Designing a minibinder against a peptidase C39 domain-containing protein

The target was a peptidase C39 domain-containing protein from Gammaproteobacteria.

Target sequence: MNKYRLVKQENEWGCGVACVASLLGIEYDAALKRLEHHKDGKLDEAPLGLDVHEIIWSLADHDLWYIADWRRPAQFPAGSIVCIRGEAPYQSDHYLLMTPQGWMDPWHNTSKNVSAIKADYRDALPIGTEFIVALMPREP

Starting binder sequence: SLREKFARLFAKARTPEEALAIYNEESRRISDKMIALAEAGMDDDEVFLTYARDMRILSREYRKALRRLA

Backbone model:
């Protein structure tokens, strides 16, 4: 799988997993296994989405150094993962990955029925959503 | 304590859906707190560690509630 390719989330809670899979150019299940290592509790007991610290610590384990920026940065380099505040139909906040092709959205079709999740690229973050935090490559 | 606050909130949940709604609301409050701390000039690493601590407490209390409701 190529880095920055479209990766759909496999569950309603899986947007962070899909972003990491695309970022690393690996399979969704491989990314999930990496990320579960840092989760406090098992996904089968409480299938929550990934928290910011779980993503950052998982990437650090594999020599990718990221920071969390709770102030909206002026620029989003490729590899940035942004968390936006969701509105219906989202039950929780949503992650998107900045790529050379635009924002990879693991659940681009959320305004439609949920029978088939589809990923796609966006030119900009979805309108009507609120920025929460950016996970960004730590620069030298 | 923050744990006691979350325990009291989750004790009100009668269904897994209500517990998830509480989790989502409290998670949003934690994120808003981190934004405010960052804007007040707290060091980014300290904000991140505070976030991680608070979210771990929230997640643990949520998981307890789900087991109770199972």
């Amino acid at each position: 799988m190529n880095k920055y390719r479209l990766v759909k989330q496999e569950n309603e809670w899986g947007c962070g997993v899909a972003c990491v899979a695309s970022l690393l150019g690996i399979e969704y299940d491989a990314a999930l296994k990496r990320l579960e290592h840092h989760k406090d509790g098992k996904l089968d007991e409480a299938p929550l989405g990934l928290d910011v610290h779980e993503i950052i610590w998982s990437l650090a384990d594999h020599d990718l150094w990221y920071i969390a920026d709770w102030r909206r940065p002026a620029q989003f380099p490729a590899g940035s993962i942004v968390c936006i505040r969701g509105e219906a139909p989202y039950q929780s906040d949503h992650y998107l990955l900045m790529t050379p092709q635009g924002w990879m959205d693991p659940w681009h079709n959320t305004s439609k029925n949920v029978s088939a999740i589809k990923a796609d690229y966006r030119d900009a973050l979805p309108i009507g959503t609120e920025f929460i935090v950016a996970l960004m490559p730590r620069e030298p | 304590s923050l744990r006691e606050k979350f325990a009291r909130l989750f004790a009100k949940a009668r269904t897994p859906e209500e517990a998830l709604a509480i989790y989502n609301e409290e998670s949003r409050r934690i994120s808003d707190k981190m934004i405010a701390l960052a804007e007040a000039g707290m060091d980014d690493d300290e904000v991140f560690l505070t976030y991680a601590r608070d979210m771990r407490i929230l997640s643990r209390e949520y998981r307890k509630a789900l087991r109770r409701l199972a």

All structures and binding effects described here came from computation rather than experiment.

The first variant combined Y23M and A52L and was predicted to impair binding severely. Met23 still lay against target Leu48 but, lacking a hydroxyl, lost the hydrogen bond to target Asp51. Leu52 kept alanine's contact with target His53 but not with Trp57, and binder Arg60 lost its salt bridge to target Asp40. Either change could have been responsible.

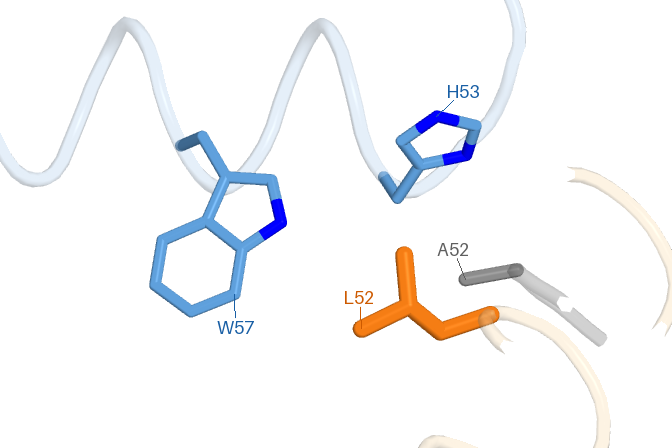
A52L beside target His53 and Trp57, with the old side chain gray, the new one orange and target residues blue. Here and below, any dashes link polar atoms that lie close in one sampled model; the text follows the consensus of the predictions, so the two can differ.

D32K with M34Y, also made on the starting design, brought a large predicted impairment. Binder Asp32 had paired with target Arg85, and Met34 had rested on target Trp70. Charge repulsion or crowding was plausible, but the complex could not be modelled reliably enough to tell.

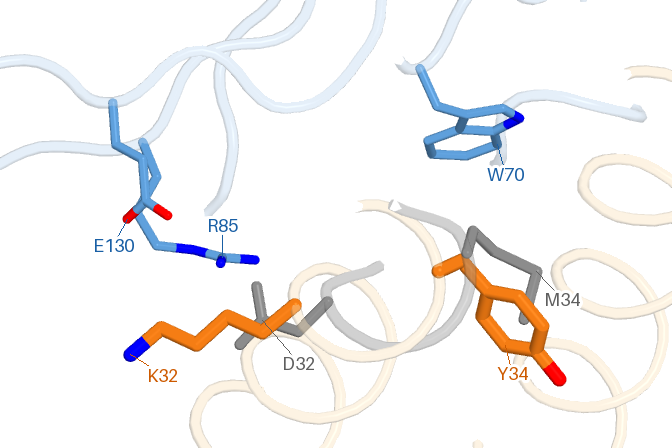
M34Y and D32K with target Trp70, Arg85 and Glu130.

F48L, in the binder's third helix, was predicted to improve binding greatly and became the running best. Phenylalanine had touched target Val52, His53, Ile56 and Trp57, whereas leucine kept only His53 and Ile56. Binder Tyr23 left target Leu48 and Asp51 and, along with Ser59 and Tyr62, settled against target Pro47. The smaller hydrophobic side chain may have let the binder seat better.

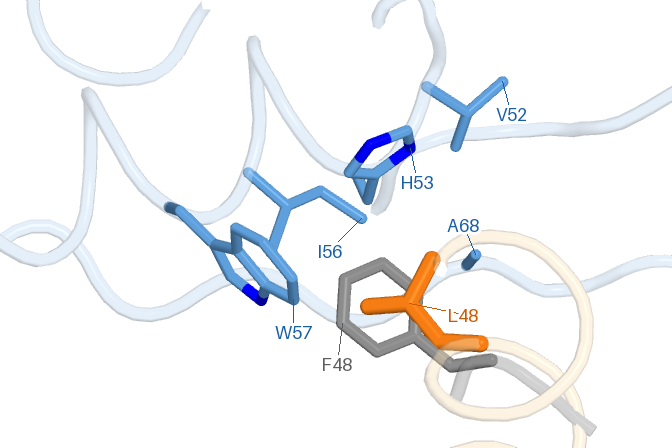
F48L among target Val52, His53, Ile56, Trp57 and Ala68.

On that background, Y51N was predicted to impair binding sharply. The tyrosine had packed against target Val52, His53 and Trp70, while asparagine offered only a hydrogen bond to His53. A small polar group apparently could not replace a ring covering this largely nonpolar surface.

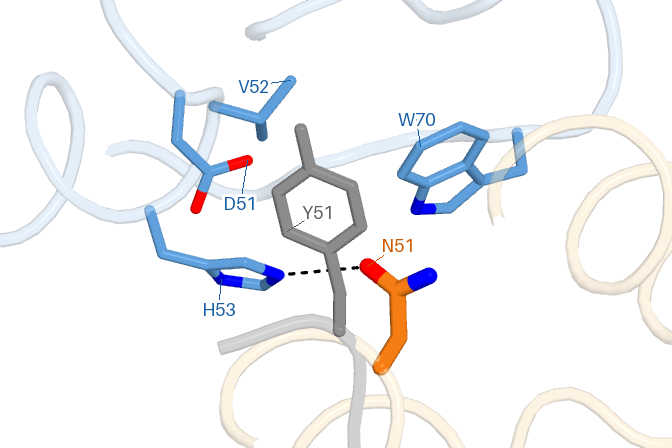
Y51N with target Asp51, Val52, His53 and Trp70.

R56E left predicted binding essentially unchanged and was not kept. Binder Arg56 had only grazed target Asp40, and glutamate found no lasting partner, so there was probably little to lose.

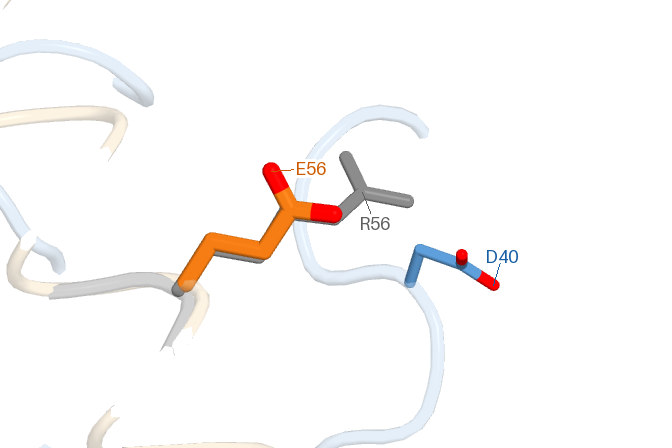
R56E near target Asp40.

For L48H, the prediction was a severe impairment. Histidine still touched target His53 and Ile56 and even added a hydrogen bond to Trp57, but the binder's contacts with target Pro47 disappeared. Like phenylalanine, the rigid ring may have seated the helix less well, and burying its polar atoms could have cost more than the bond returned.

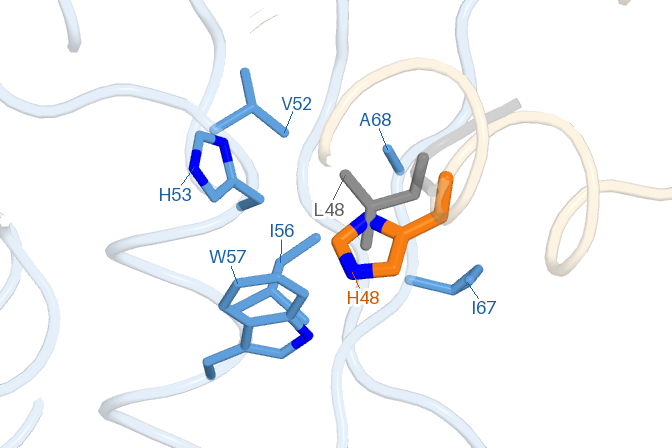
L48H among target Val52, His53, Ile56, Trp57, Ile67 and Ala68.

D45H was predicted to impair binding. Binder Asp45 had formed a salt bridge with Arg138 in a target loop, and the mostly neutral histidine made no stable contact, suggesting that the charge pair mattered.

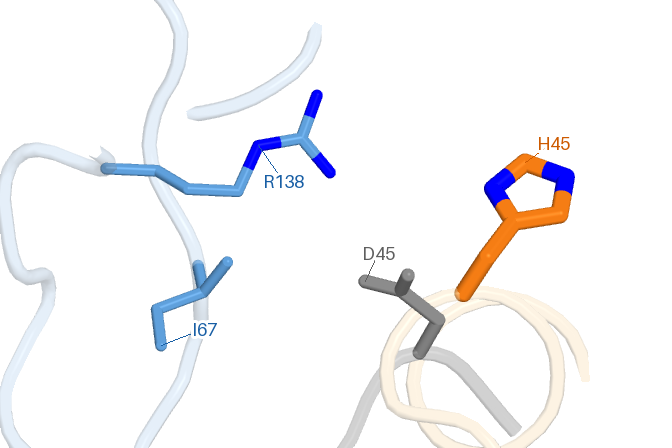
D45H with target Ile67 and Arg138.

Pairing A52V with R60E also impaired predicted binding. Valine preserved the contacts with target His53 and Trp57, but Glu60 gave up the salt bridge to target Asp40, and the packing around target Pro47 was lost. The effects of added bulk and reversed charge could not be separated.

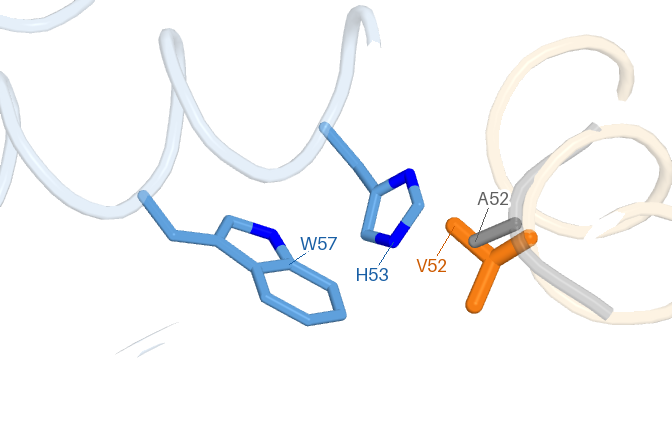
A52V against target His53 and Trp57.

M34W, in the second helix, was predicted to impair binding greatly. Methionine had lain against target Trp70, but tryptophan merely brushed target Ile67. The binder shifted, and its Val47 and Arg28 lost their packing on target Trp70 and Arg85, respectively. The indole was probably too large for the space methionine had filled.

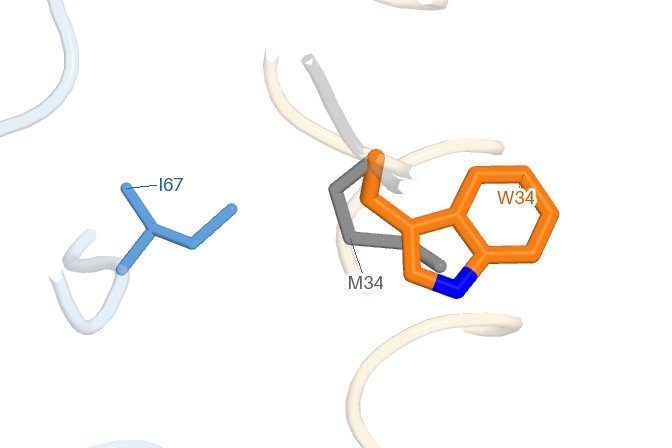
M34W near target Ile67, with the old binder superposed on the new pose.

Y23E made little difference to predicted binding, so F48L alone remained the running best. Glutamate touched target Leu48 in place of Pro47, and binder Ser59 and Tyr62 also left the proline. Other packing appeared, including binder Leu66 on target Ala46. Losing the Pro47 contacts was thus not necessarily costly, and could hardly explain the earlier impairments by itself.

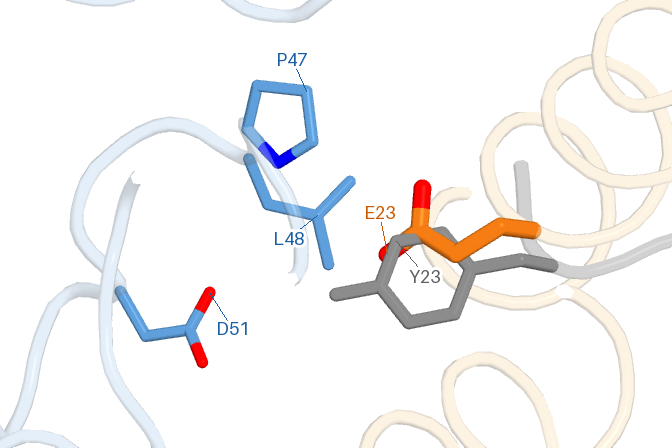
Y23E with target Pro47, Leu48 and Asp51.

Together, R28K and S31D were predicted to improve binding, and both joined F48L in the running best. Binder Ser31 had scarcely reached target Trp70, Arg85 and Ile132. Aspartate formed a salt bridge with Arg85, hydrogen-bonded to Trp70 and packed against Trp70 and Ile132, a natural fit for a short carboxylate beside a cation and an indole NH. Binder Lys28 stayed near the like charge of Arg85, as arginine had, but gained a salt bridge to target Glu130. Either change could have contributed.

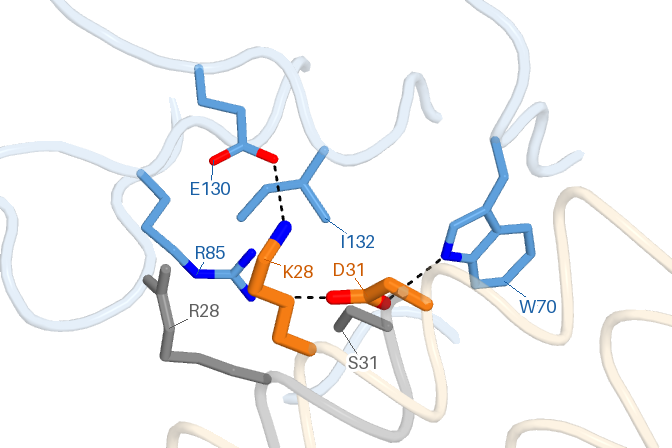
S31D and R28K with target Trp70, Arg85, Glu130 and Ile132.

The next variant, N24K with the reversion K28R, was predicted to bind about as well and was set aside. Lys24 only skimmed target Gln91, while Arg28 paired with target Glu87 and Glu130. That arginine served here hinted that Asp31 had supplied most of the preceding gain.

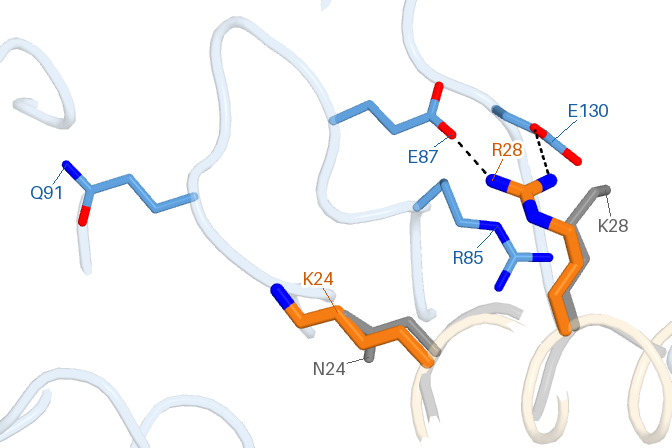
K28R and N24K with target Arg85, Glu87, Gln91 and Glu130.

E26Q had no appreciable predicted effect and was not carried forward. Neither side chain made a persistent contact with the target.

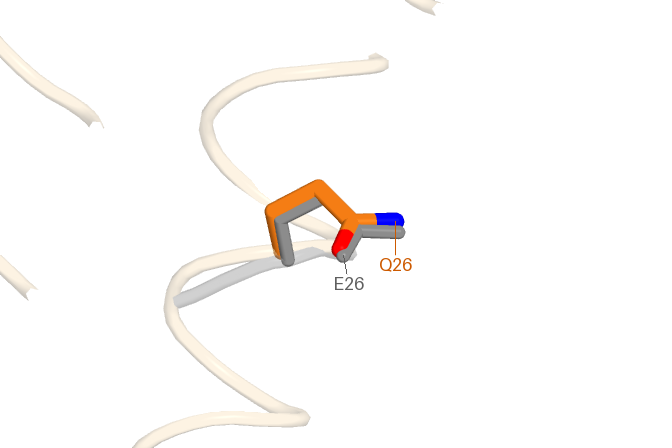
E26Q, with no target residue close enough to be drawn.

With E39K, predicted binding again held level and the running best stood. Binder Glu39 had packed against target Arg71, which lysine hardly reached. Binder Asp31 also lost its packing on target Trp70, and binder Arg56 a salt bridge to target Asp40, so these contacts seemed dispensable.

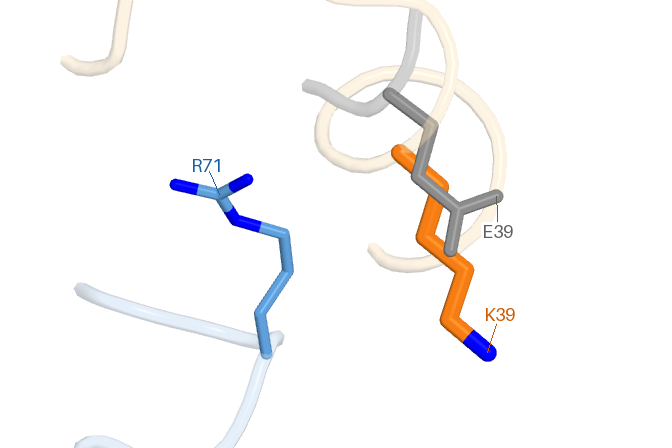
E39K beside target Arg71.

Combining L48A and L49F was predicted to impair binding heavily. Alanine no longer reached target His53 and Ile56, and Phe49 made no lasting contact where leucine had grazed target Trp57. Loss of the binder's Leu48 packing was the likelier cause, although neither change was tried alone.

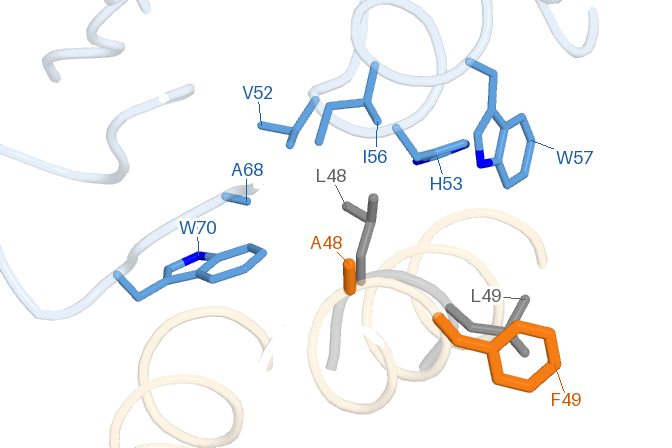
L48A and L49F with target Val52, His53, Ile56, Trp57, Ala68 and Trp70.

N24K by itself was neutral for predicted binding and was not kept. Asparagine had had no stable partner, and lysine only brushed target Gln91 and Ser92. This made it less likely that Lys24 had masked a cost of restoring Arg28 earlier.

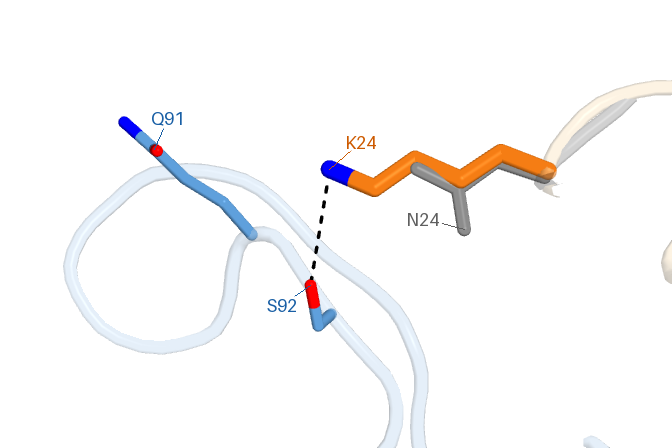
N24K near target Gln91 and Ser92.

S27Y with Y51S was predicted to impair binding strongly. Tyr27 gained a hydrogen bond to target Asp51 and packing on Asp93, where serine had made no steady contact. Binder Ser51, however, lost target Val52 and scarcely reached Trp70, and binder Asp31 also let go of Trp70. As with Y51N, the missing ring was the probable cause, though Tyr27 may have contributed.

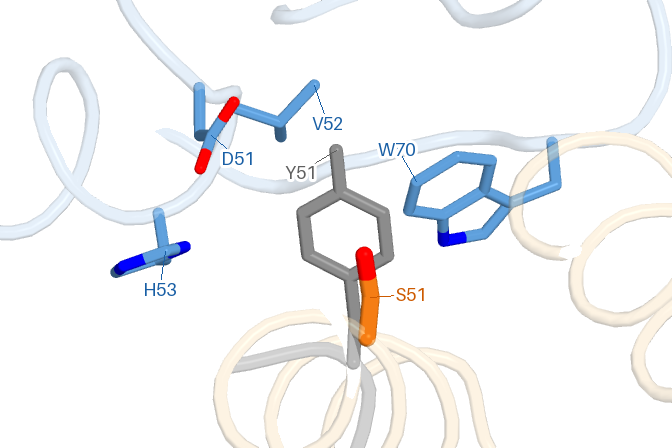
Y51S with target Asp51, Val52, His53 and Trp70.

The best design overall carried R28K, S31D and F48L. It was predicted to bind far better than the starting design, with a confidently modelled interface.

Final binder sequence: SLREKFARLFAKARTPEEALAIYNEESKRIDDKMIALAEAGMDDDEVLLTYARDMRILSREYRKALRRLA

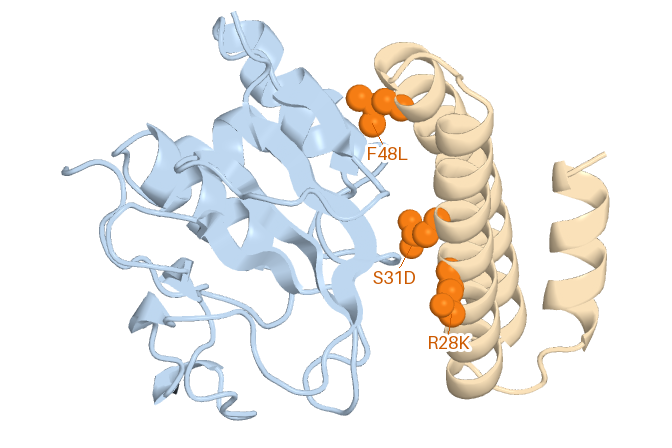
The final complex, with the target pale blue, the binder pale orange and side chains that differ from the start as orange spheres.

The predictions favored a binder that covered target Val52, His53, Ile56, Trp57 and Trp70 with closely sized hydrophobic side chains. On the binder, that meant leucine at 48 in preference to phenylalanine or histidine, the tyrosine ring at 51, and methionine rather than tryptophan at 34, supported by Ile35, Val47 and Ala52. Around this core they favored complementary charges: binder Asp31 at target Arg85 and Trp70, binder Asp45 opposite target Arg138, lysine or arginine at 28 near target Glu130, and possibly binder Arg60 opposite target Asp40. Binder positions 23, 24, 26, 39 and 56 tolerated the changes tried. The things to avoid were extra bulk at 34, removing the acid at 45, and trading hydrophobic side chains at 48 or 51 for small or polar ones, even when a new hydrogen bond came with them.